# Shaping a helical minibinder for molybdopterin-guanine dinucleotide biosynthesis protein B

The starting design is a 67-residue minibinder that lays two helices against its target, molybdopterin-guanine dinucleotide biosynthesis protein B from Coriobacteriia.

Target sequence: MSLTDTSIPAVAFVGRSGSGKTTLLEKLITELVSRGIKVGSVKHHSHVGFEIDYEGKDSWRHRQAGSSFVVVASPDQIAIVKKLDQELAVEEILAKMDAVDLILVEGYRHSSLPTIELFRSGNPKDVGRELGGEGNQIIAVVTDIPVIEQEARAQGIKLFKYENILEIASFIEQSFLSIMA

Starting binder: MNPYLKKANQLFREGGRFLKPLGQFFEQLAKDPGNKELQQFIKLVMEEYEETKAEYEENYAKYLASQ

Folding the sequences together gives this model.
Amino acid sequence: MSLTDTSIPAVAFVGRSGSGKTTLLEKLITELVSRGIKVGSVKHHSHVGFEIDYEGKDSWRHRQAGSSFVVVASPDQIAIVKKLDQELAVEEILAKMDAVDLILVEGYRHSSLPTIELFRSGNPKDVGRELGGEGNQIIAVVTDIPVIEQEARAQGIKLFKYENILEIASFIEQSFLSIMA
Amino acid sequence: MNPYLKKANQLFREGGRFLKPLGQFFEQLAKDPGNKELQQFIKLVMEEYEETKAEYEENYAKYLASQ
Repeated sequence: MSLTDTSIPAVAFVGRSGSGKTTLLEKLITELVSRGIKVGSVKHHSHVGFEIDYEGKDSWRHRQAGSSFVVVASPDQIAIVKKLDQELAVEEILAKMDAVDLILVEGYRHSSLPTIELFRSGNPKDVGRELGGEGNQIIAVVTDIPVIEQEARAQGIKLFKYENILEIASFIEQSFLSIMA
Repeated sequence: MNPYLKKANQLFREGGRFLKPLGQFFEQLAKDPGNKELQQFIKLVMEEYEETKAEYEENYAKYLASQ
């Protein structure tokens, strides 16, 4: 079986901590789903030792006992917690996903994915930053910082404000889902 | 270009770009010196500026070591 047969489009959202990625993605998922689009998502946690299940859950107890591959299955859901010896590339994770029309990725700044970059004026970490700088995959920017807006315009990169949820969703749909538009 | 040098050059440019906004924030604070939210924001921006300079130094050192 080849997981590489899927061509589910994926777009990454990158930004420093506090840039508002999760909030933006929540709103975008809500809007895209309201349009009838089945949305998958991936979130990058870059720190070792992250825990997905809660203390006291049966699955947590299995992991604490030493299980390195735990599956919890119900009639309508499946959850998988697998211990890794090496971090998976985002492309490997995407290849395992199915039953969705579009995948939104939070993080993975150094992937080869088409990328939307976020800069927020209320985030101290975004002051002084420049648009892009690594990789050439930036297809749009979401920002309220004037110098970043100027850079986007100078580079011909699509520019949105954080409140432009409908417009960002339409841009994503047109860019990745509409072949007959 | 060497990837450490490329990153160092980017960080050097970013470091310089902190200065104008910081000047503006200090001018705003001078007009409202009891503004604790602005005081904290400026502190955090200055910390980020210092971290950016430190990251520049690290990448430039790696560039030199790679010669």

All structures and binding changes here come from computational prediction, and none is measured.

The binder covers a stretch of loop and short helix around target residues 121 to 134. From its first helix, Arg13, Glu14 and Arg17 form salt bridges with the target's Arg129 and Glu130, while Phe18 lies across Val127, Gly128 and Arg129. From the second, Phe41, Leu44 and Val45 gather around the target's Pro124, and Glu48 and Thr52 engage Arg129.

Residues numbered above 100 belong to the target, and lower numbers to the binder unless stated. Each mutant is compared with the reference, the best design so far.

## 1. K6L, F18Y, F25Y

Lys6 grazes the target's Gly133, Phe18 covers Val127 through Arg129, and Phe25 rests on Val127. With these replacements, the binder is expected to bind less tightly.

Leu6 makes no lasting contact, Tyr25 only brushes Val127, and Tyr18 loses Arg129. Thr52 also loses its hydrogen bond to Arg129, and Glu48 its salt bridge to the target's Arg16. A weakened hold on Arg129 may explain the decline, and the starting design remains the reference.

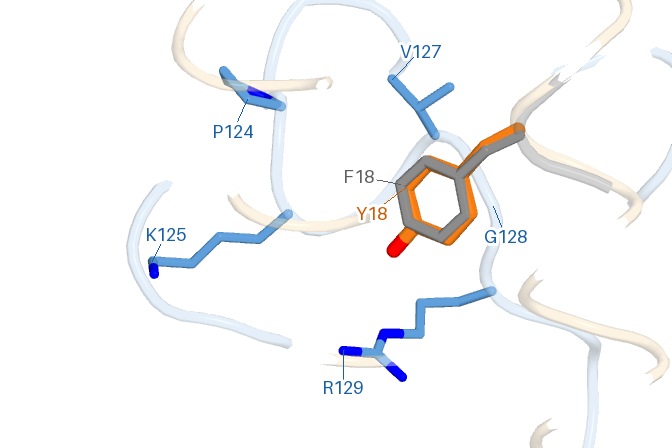
F18Y beside target Val127, Gly128 and Arg129, with the old side chain gray, the new one orange and target residues blue. Only one of the repeated predictions is pictured each time, with dashes for its possible hydrogen bonds; only those that persist from model to model count as bonds in the text.

## 2. Q10R, F25Y

Gln10 lies against the target's Glu130, and Phe25 against Val127. The predicted consequence of replacing both is enhanced binding.

Arg10 keeps the Glu130 contact and Arg13 now packs there too, although the Lys7–Glu134 and Arg17–Glu130 salt bridges disappear. Tyr25 again just brushes Val127. Extra positive charge may suit this acidic patch, but neither replacement is tested alone. This mutant becomes the reference.

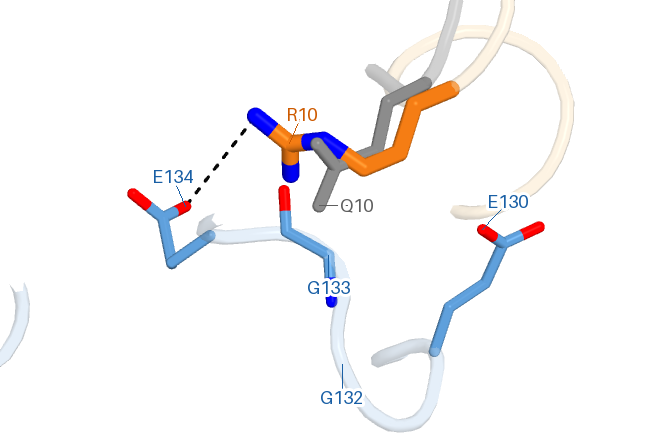
Q10R near target Glu130 and Glu134.

## 3. P21G, Y25F, Q28E, L44F

Pro21 sits on the target's Val127, Tyr25 skims it, Leu44 meets Pro124, and Gln28 has no regular partner. The mutant complex is likely far looser than the reference complex.

No reliable binding arrangement emerges, so contacts cannot explain the loss. Glycine may destabilize the helix, or phenylalanine may crowd Pro124. The reference stands.

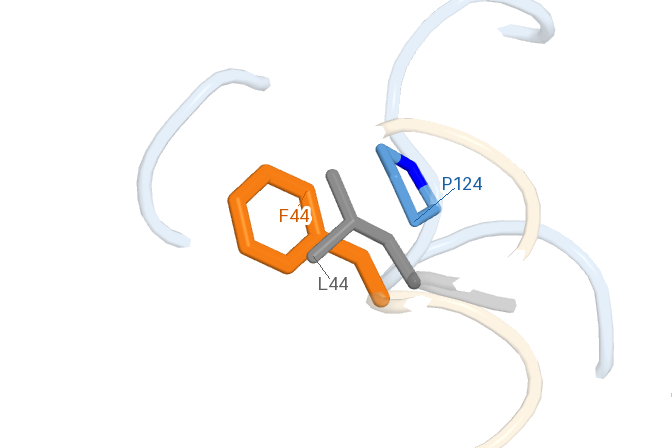
L44F beside target Pro124.

## 4. P3K, G16I, P21A

Pro3 and Gly16 make no steady contact with the target, while Pro21 touches Val127. These replacements are predicted to make the binder bind better.

Ala21 keeps the Val127 contact, and Lys3 and Ile16 remain outside the interface. Arg17 regains its salt bridge to Glu130, and Glu14 no longer holds its charge close to that acid, though Arg13 packs less there. Glycine and proline are poor mid-helix residues, so a steadier first helix is a plausible cause. All three replacements enter the reference.

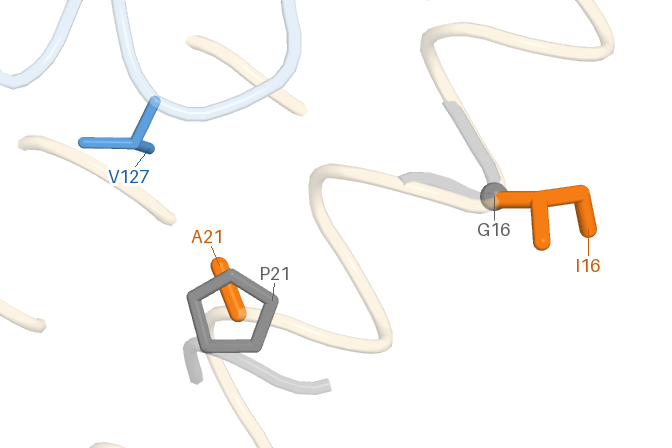
P21A and G16I, shown with target Val127.

## 5. Q24E, L44D

Gln24 has no steady partner, and Leu44 packs against the target's Pro124. Judged against the reference, this pair confers greatly diminished predicted binding.

The binder cannot be placed with confidence, which leaves the cause open. Both replacements add negative charge, but this comparison cannot show whether that matters. Neither is kept.

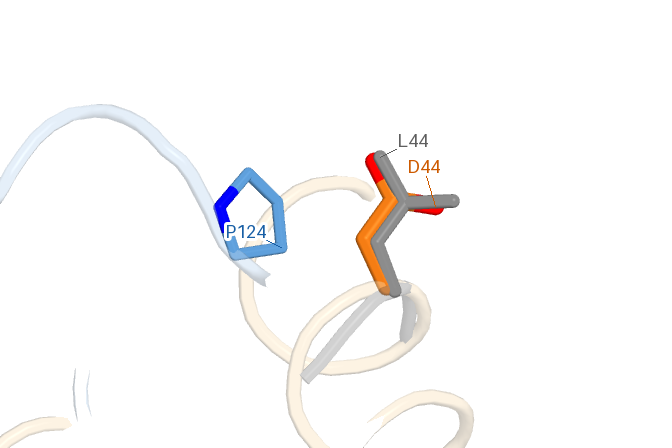
L44D beside target Pro124, with the mutant laid onto the reference pose.

## 6. R10Q, L11Y, E14F, F18Y

Arg10 contacts the target's Glu130, Leu11 grazes Arg129, and Phe18 covers Val127 through Arg129. Glu14 pairs with Arg129 and hydrogen-bonds to the Glu130 backbone. When you put in these replacements, predicted affinity falls sharply.

Gln10 and Tyr11 make only glancing contacts. Phe14 still packs but cannot form either polar link. Tyr18 gains a hydrogen bond to the Lys125 backbone yet again loses Arg129, as do Glu48 and Thr52. Dismantling the network around Arg129 probably accounts for the fall, and the reference is unchanged.

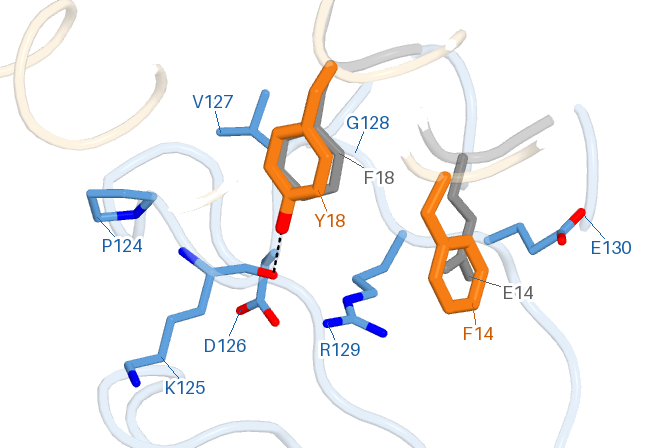
F18Y and E14F along target Lys125 to Glu130.

## 7. L44D, E58K

Leu44 rests on the target's Pro124, while Glu58 has no lasting contact. With both replaced, the binder is expected to bind much less tightly.

There is no trustworthy pose from which to read a reason. This mutant shares L44D with mutant 5, but each carries a second change, so the aspartate's own effect is unresolved. The reference stays.

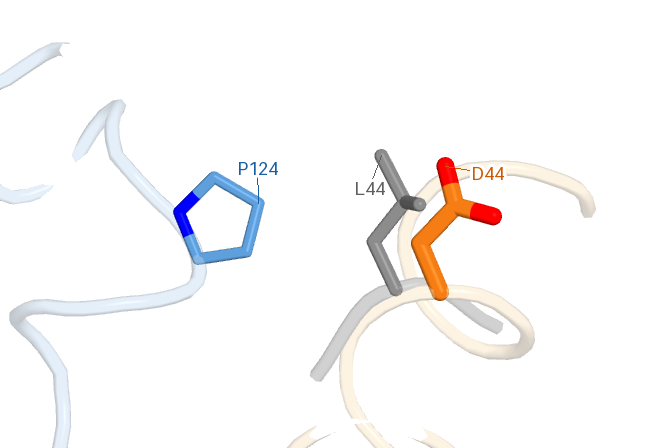
L44D and target Pro124, with the mutant overlaid on the reference pose.

## 8. R17P, L44M, V45L

Arg17 bridges to the target's Glu130 and Glu151 and hydrogen-bonds to the Arg129 backbone. Leu44 and Val45 touch Pro124, and Val45 also meets Val127. What follows from these replacements is severe impairment of predicted binding.

The binder finds no convincing position. Proline cannot supply arginine's polar links and tends to kink a helix, making it a likely contributor. The mutant is dropped.

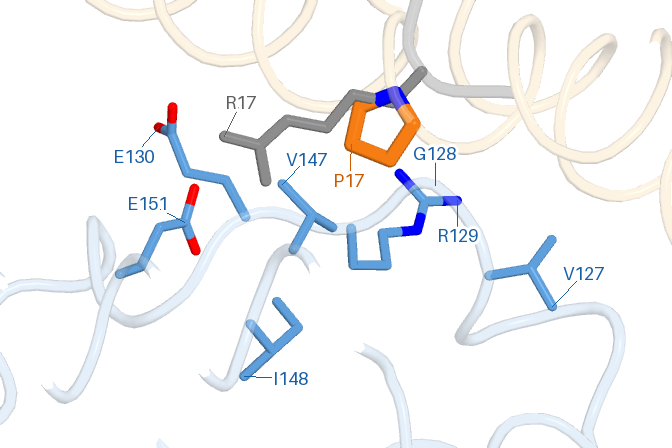
R17P near target Arg129, Glu130 and Glu151, with the mutant laid onto the reference pose.

## 9. F18M, F41I, L44F

Phe18 spans the target's Val127 through Arg129, Phe41 covers Gly122 and Pro124, and Leu44 adjoins Pro124. The resulting complex is likely much looser than the reference complex.

Its geometry is uncertain. All three positions stay hydrophobic, which suggests that shape matters as well: flat rings may fit this exposed backbone better than methionine or isoleucine. Nothing carries forward.

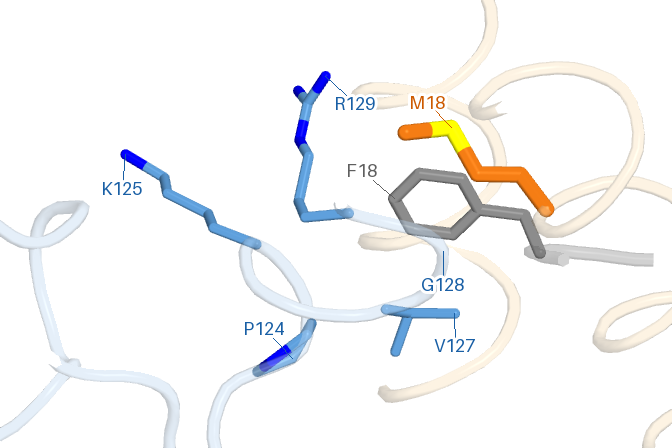
F18M beside target Val127, Gly128 and Arg129.

## 10. L11I, R17H, L44K, E48M

Leu11 grazes the target's Arg129, Arg17 pairs with Glu130 and Glu151, Leu44 touches Pro124, and Glu48 pairs with Lys125 and Arg129. These replacements make the modelled binder bind far worse.

It shifts to a different pose. Ile11 loses contact, His17 bonds to the Val127 backbone, Lys44 bonds to Ser121, and Met48 lies on Gly122, Pro124 and Val127. Losing salt bridges on both helices probably frees the binder to move. The reference is retained.

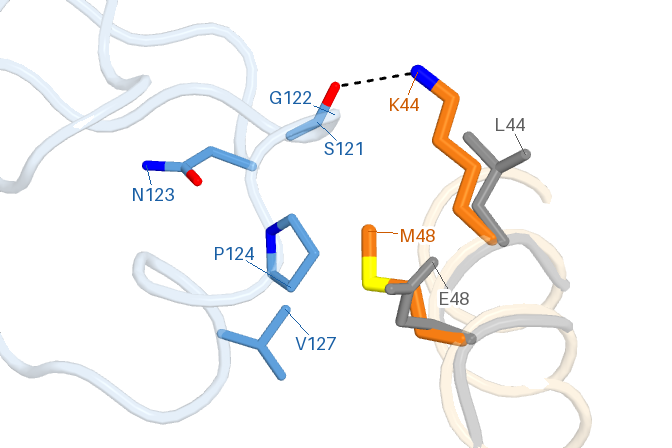
E48M and L44K near target Ser121, Pro124 and Val127, with the old binder laid onto the new pose.

## 11. R13Y, R17Y, F18L, E48R

Arg13 and Arg17 pair with the target's Glu130, Phe18 covers Val127 through Arg129, and Glu48 pairs with Lys125 and Arg129. Against the reference, this set confers much weaker predicted binding.

No dependable pose remains. The tyrosines remove positive charge facing an acid, while Arg48 would face basic residues, so charge mismatch is a reasonable explanation. The set is discarded.

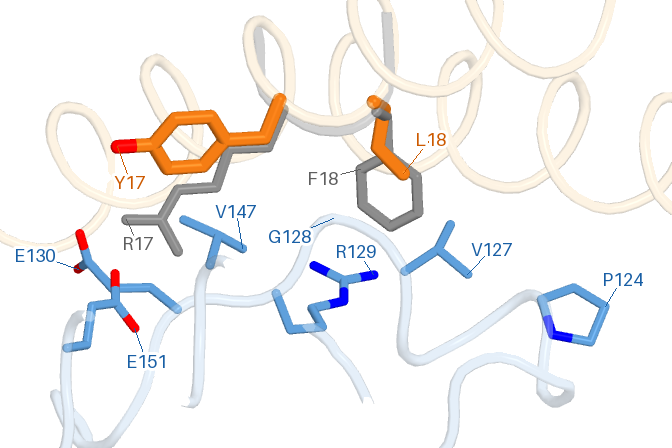
R17Y and F18L near target Val127, Arg129, Glu130 and Glu151, with the mutant overlaid on the reference pose.

## 12. Q24E, Q28E, L44D, E51K

Of the old residues, only Leu44 steadily touches the target, at Pro124. When you introduce these replacements, predicted affinity rises.

Asp44 still packs on Pro124, and the other three stay out of contact. The Arg17–Glu130 and Glu48–Lys125 salt bridges disappear, so contacts do not explain the gain. Compare mutant 5: adding Q28E and E51K to it turns a large predicted loss into an improvement. The effect of Asp44 therefore seems to depend on the surrounding sequence. This mutant becomes the reference.

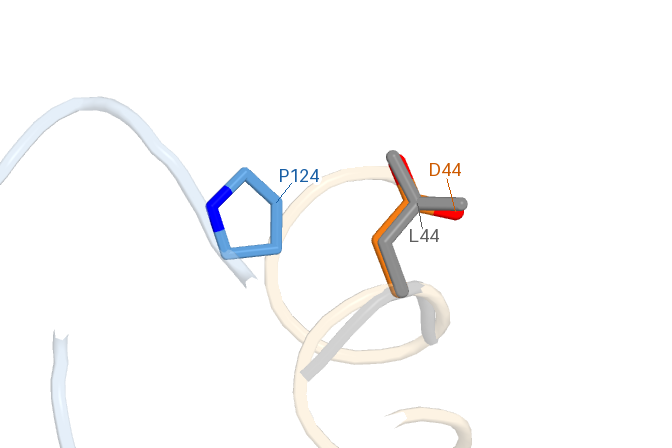
L44D beside target Pro124.

## 13. R10K, E14A, D44M, E48Q

Arg10 now skims the target's Glu130 and Glu134, Asp44 touches Pro124, and Glu14 and Glu48 both pair with Arg129. With these replacements, the binder is expected to bind far less tightly.

Lys10 bonds to the Gly133 backbone, and Met44 keeps Pro124. Ala14 scarcely reaches the target, however, and Gln48 packs on Pro124 and Lys125 without a salt bridge. Arg129 has lost both acidic partners, the likeliest cause. The reference holds.

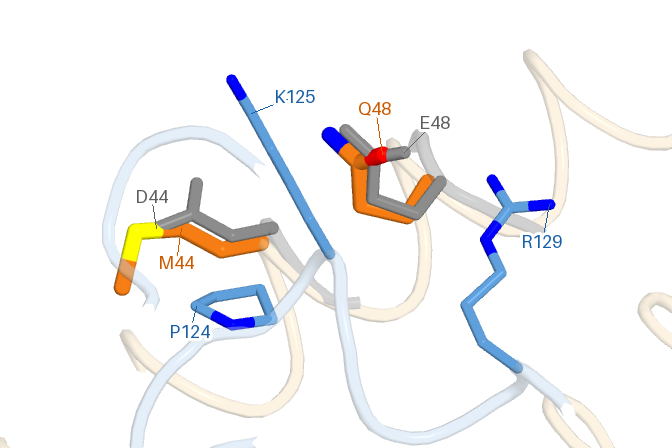
E48Q and D44M near target Pro124, Lys125 and Arg129.

## 14. E14D, F18M, F41R

Glu14 links to the target's Arg129 and the Glu130 backbone, Phe18 covers Val127 through Arg129, and Phe41 covers Gly122 and Pro124. Changing all three brings a large impairment in predicted binding.

The placement becomes unreliable. Aspartate keeps the charge but may be too short for glutamate's links, and both aromatic contacts are altered at once. The mutant is set aside.

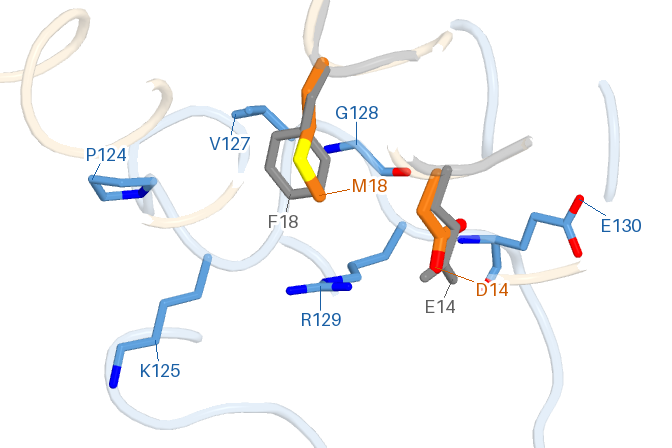
E14D and F18M along target Val127 to Glu130, with the mutant laid onto the reference pose.

## 15. E14Q, F18D, Y25E, D44Q

Glu14 pairs with the target's Arg129, Phe18 and Tyr25 rest on Val127, and Asp44 touches Pro124. This complex is likely far looser than the reference complex.

Again no credible pose emerges. Glutamine lacks the charge that attracts Arg129, and the new acids probably suit the nonpolar Val127 poorly. The reference is kept.

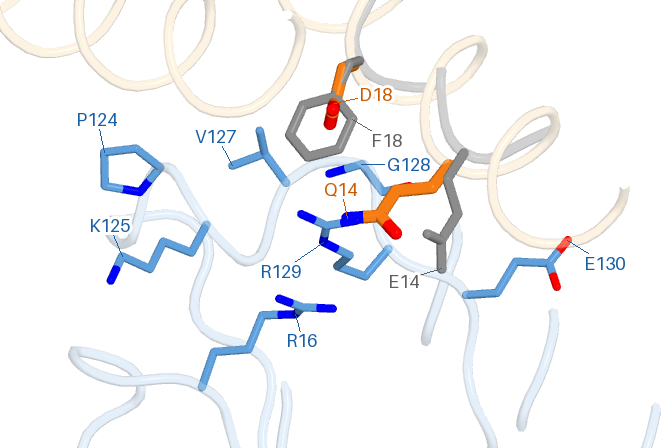
E14Q and F18D along target Val127 to Glu130, with the mutant overlaid on the reference pose.

## What this target wants from a binder

Mutant 12 is the best design, with a confidently modelled interface and much better predicted binding than the start. It carries P3K, Q10R, G16I, P21A, Q24E, Q28E, F25Y, L44D and E51K.

Final binder: MNKYLKKANRLFREGIRFLKALGEYFEELAKDPGNKELQQFIKDVMEEYEKTKAEYEENYAKYLASQ

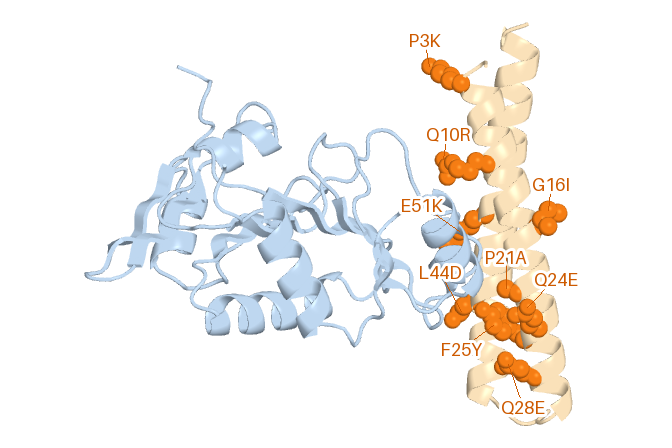
The final complex, with the target pale blue, the binder pale orange and side chains that differ from the start as orange spheres.

The predictions favor surrounding the target's Arg129 with glutamates at binder positions 14 and 48 and a hydrogen-bonding Thr52. They favor arginines at 13 and 17, facing Glu130 and Glu151, and phenylalanines at 18 and 41, covering Val127 through Arg129 and Gly122 and Pro124. Ala21, Tyr25 and Val45 complete the nonpolar packing around Val127. Position 44 accepts leucine or aspartate, depending on context.

Every mutant that alters position 14, 17, 18, 41 or 48 is predicted to bind worse, although each also carries other replacements. The predictions thus argue against removing those charges or rings, and probably against glycine or proline in the middle of the first helix. The computed gains come from changes at the rim and outside the interface that leave this central network in place.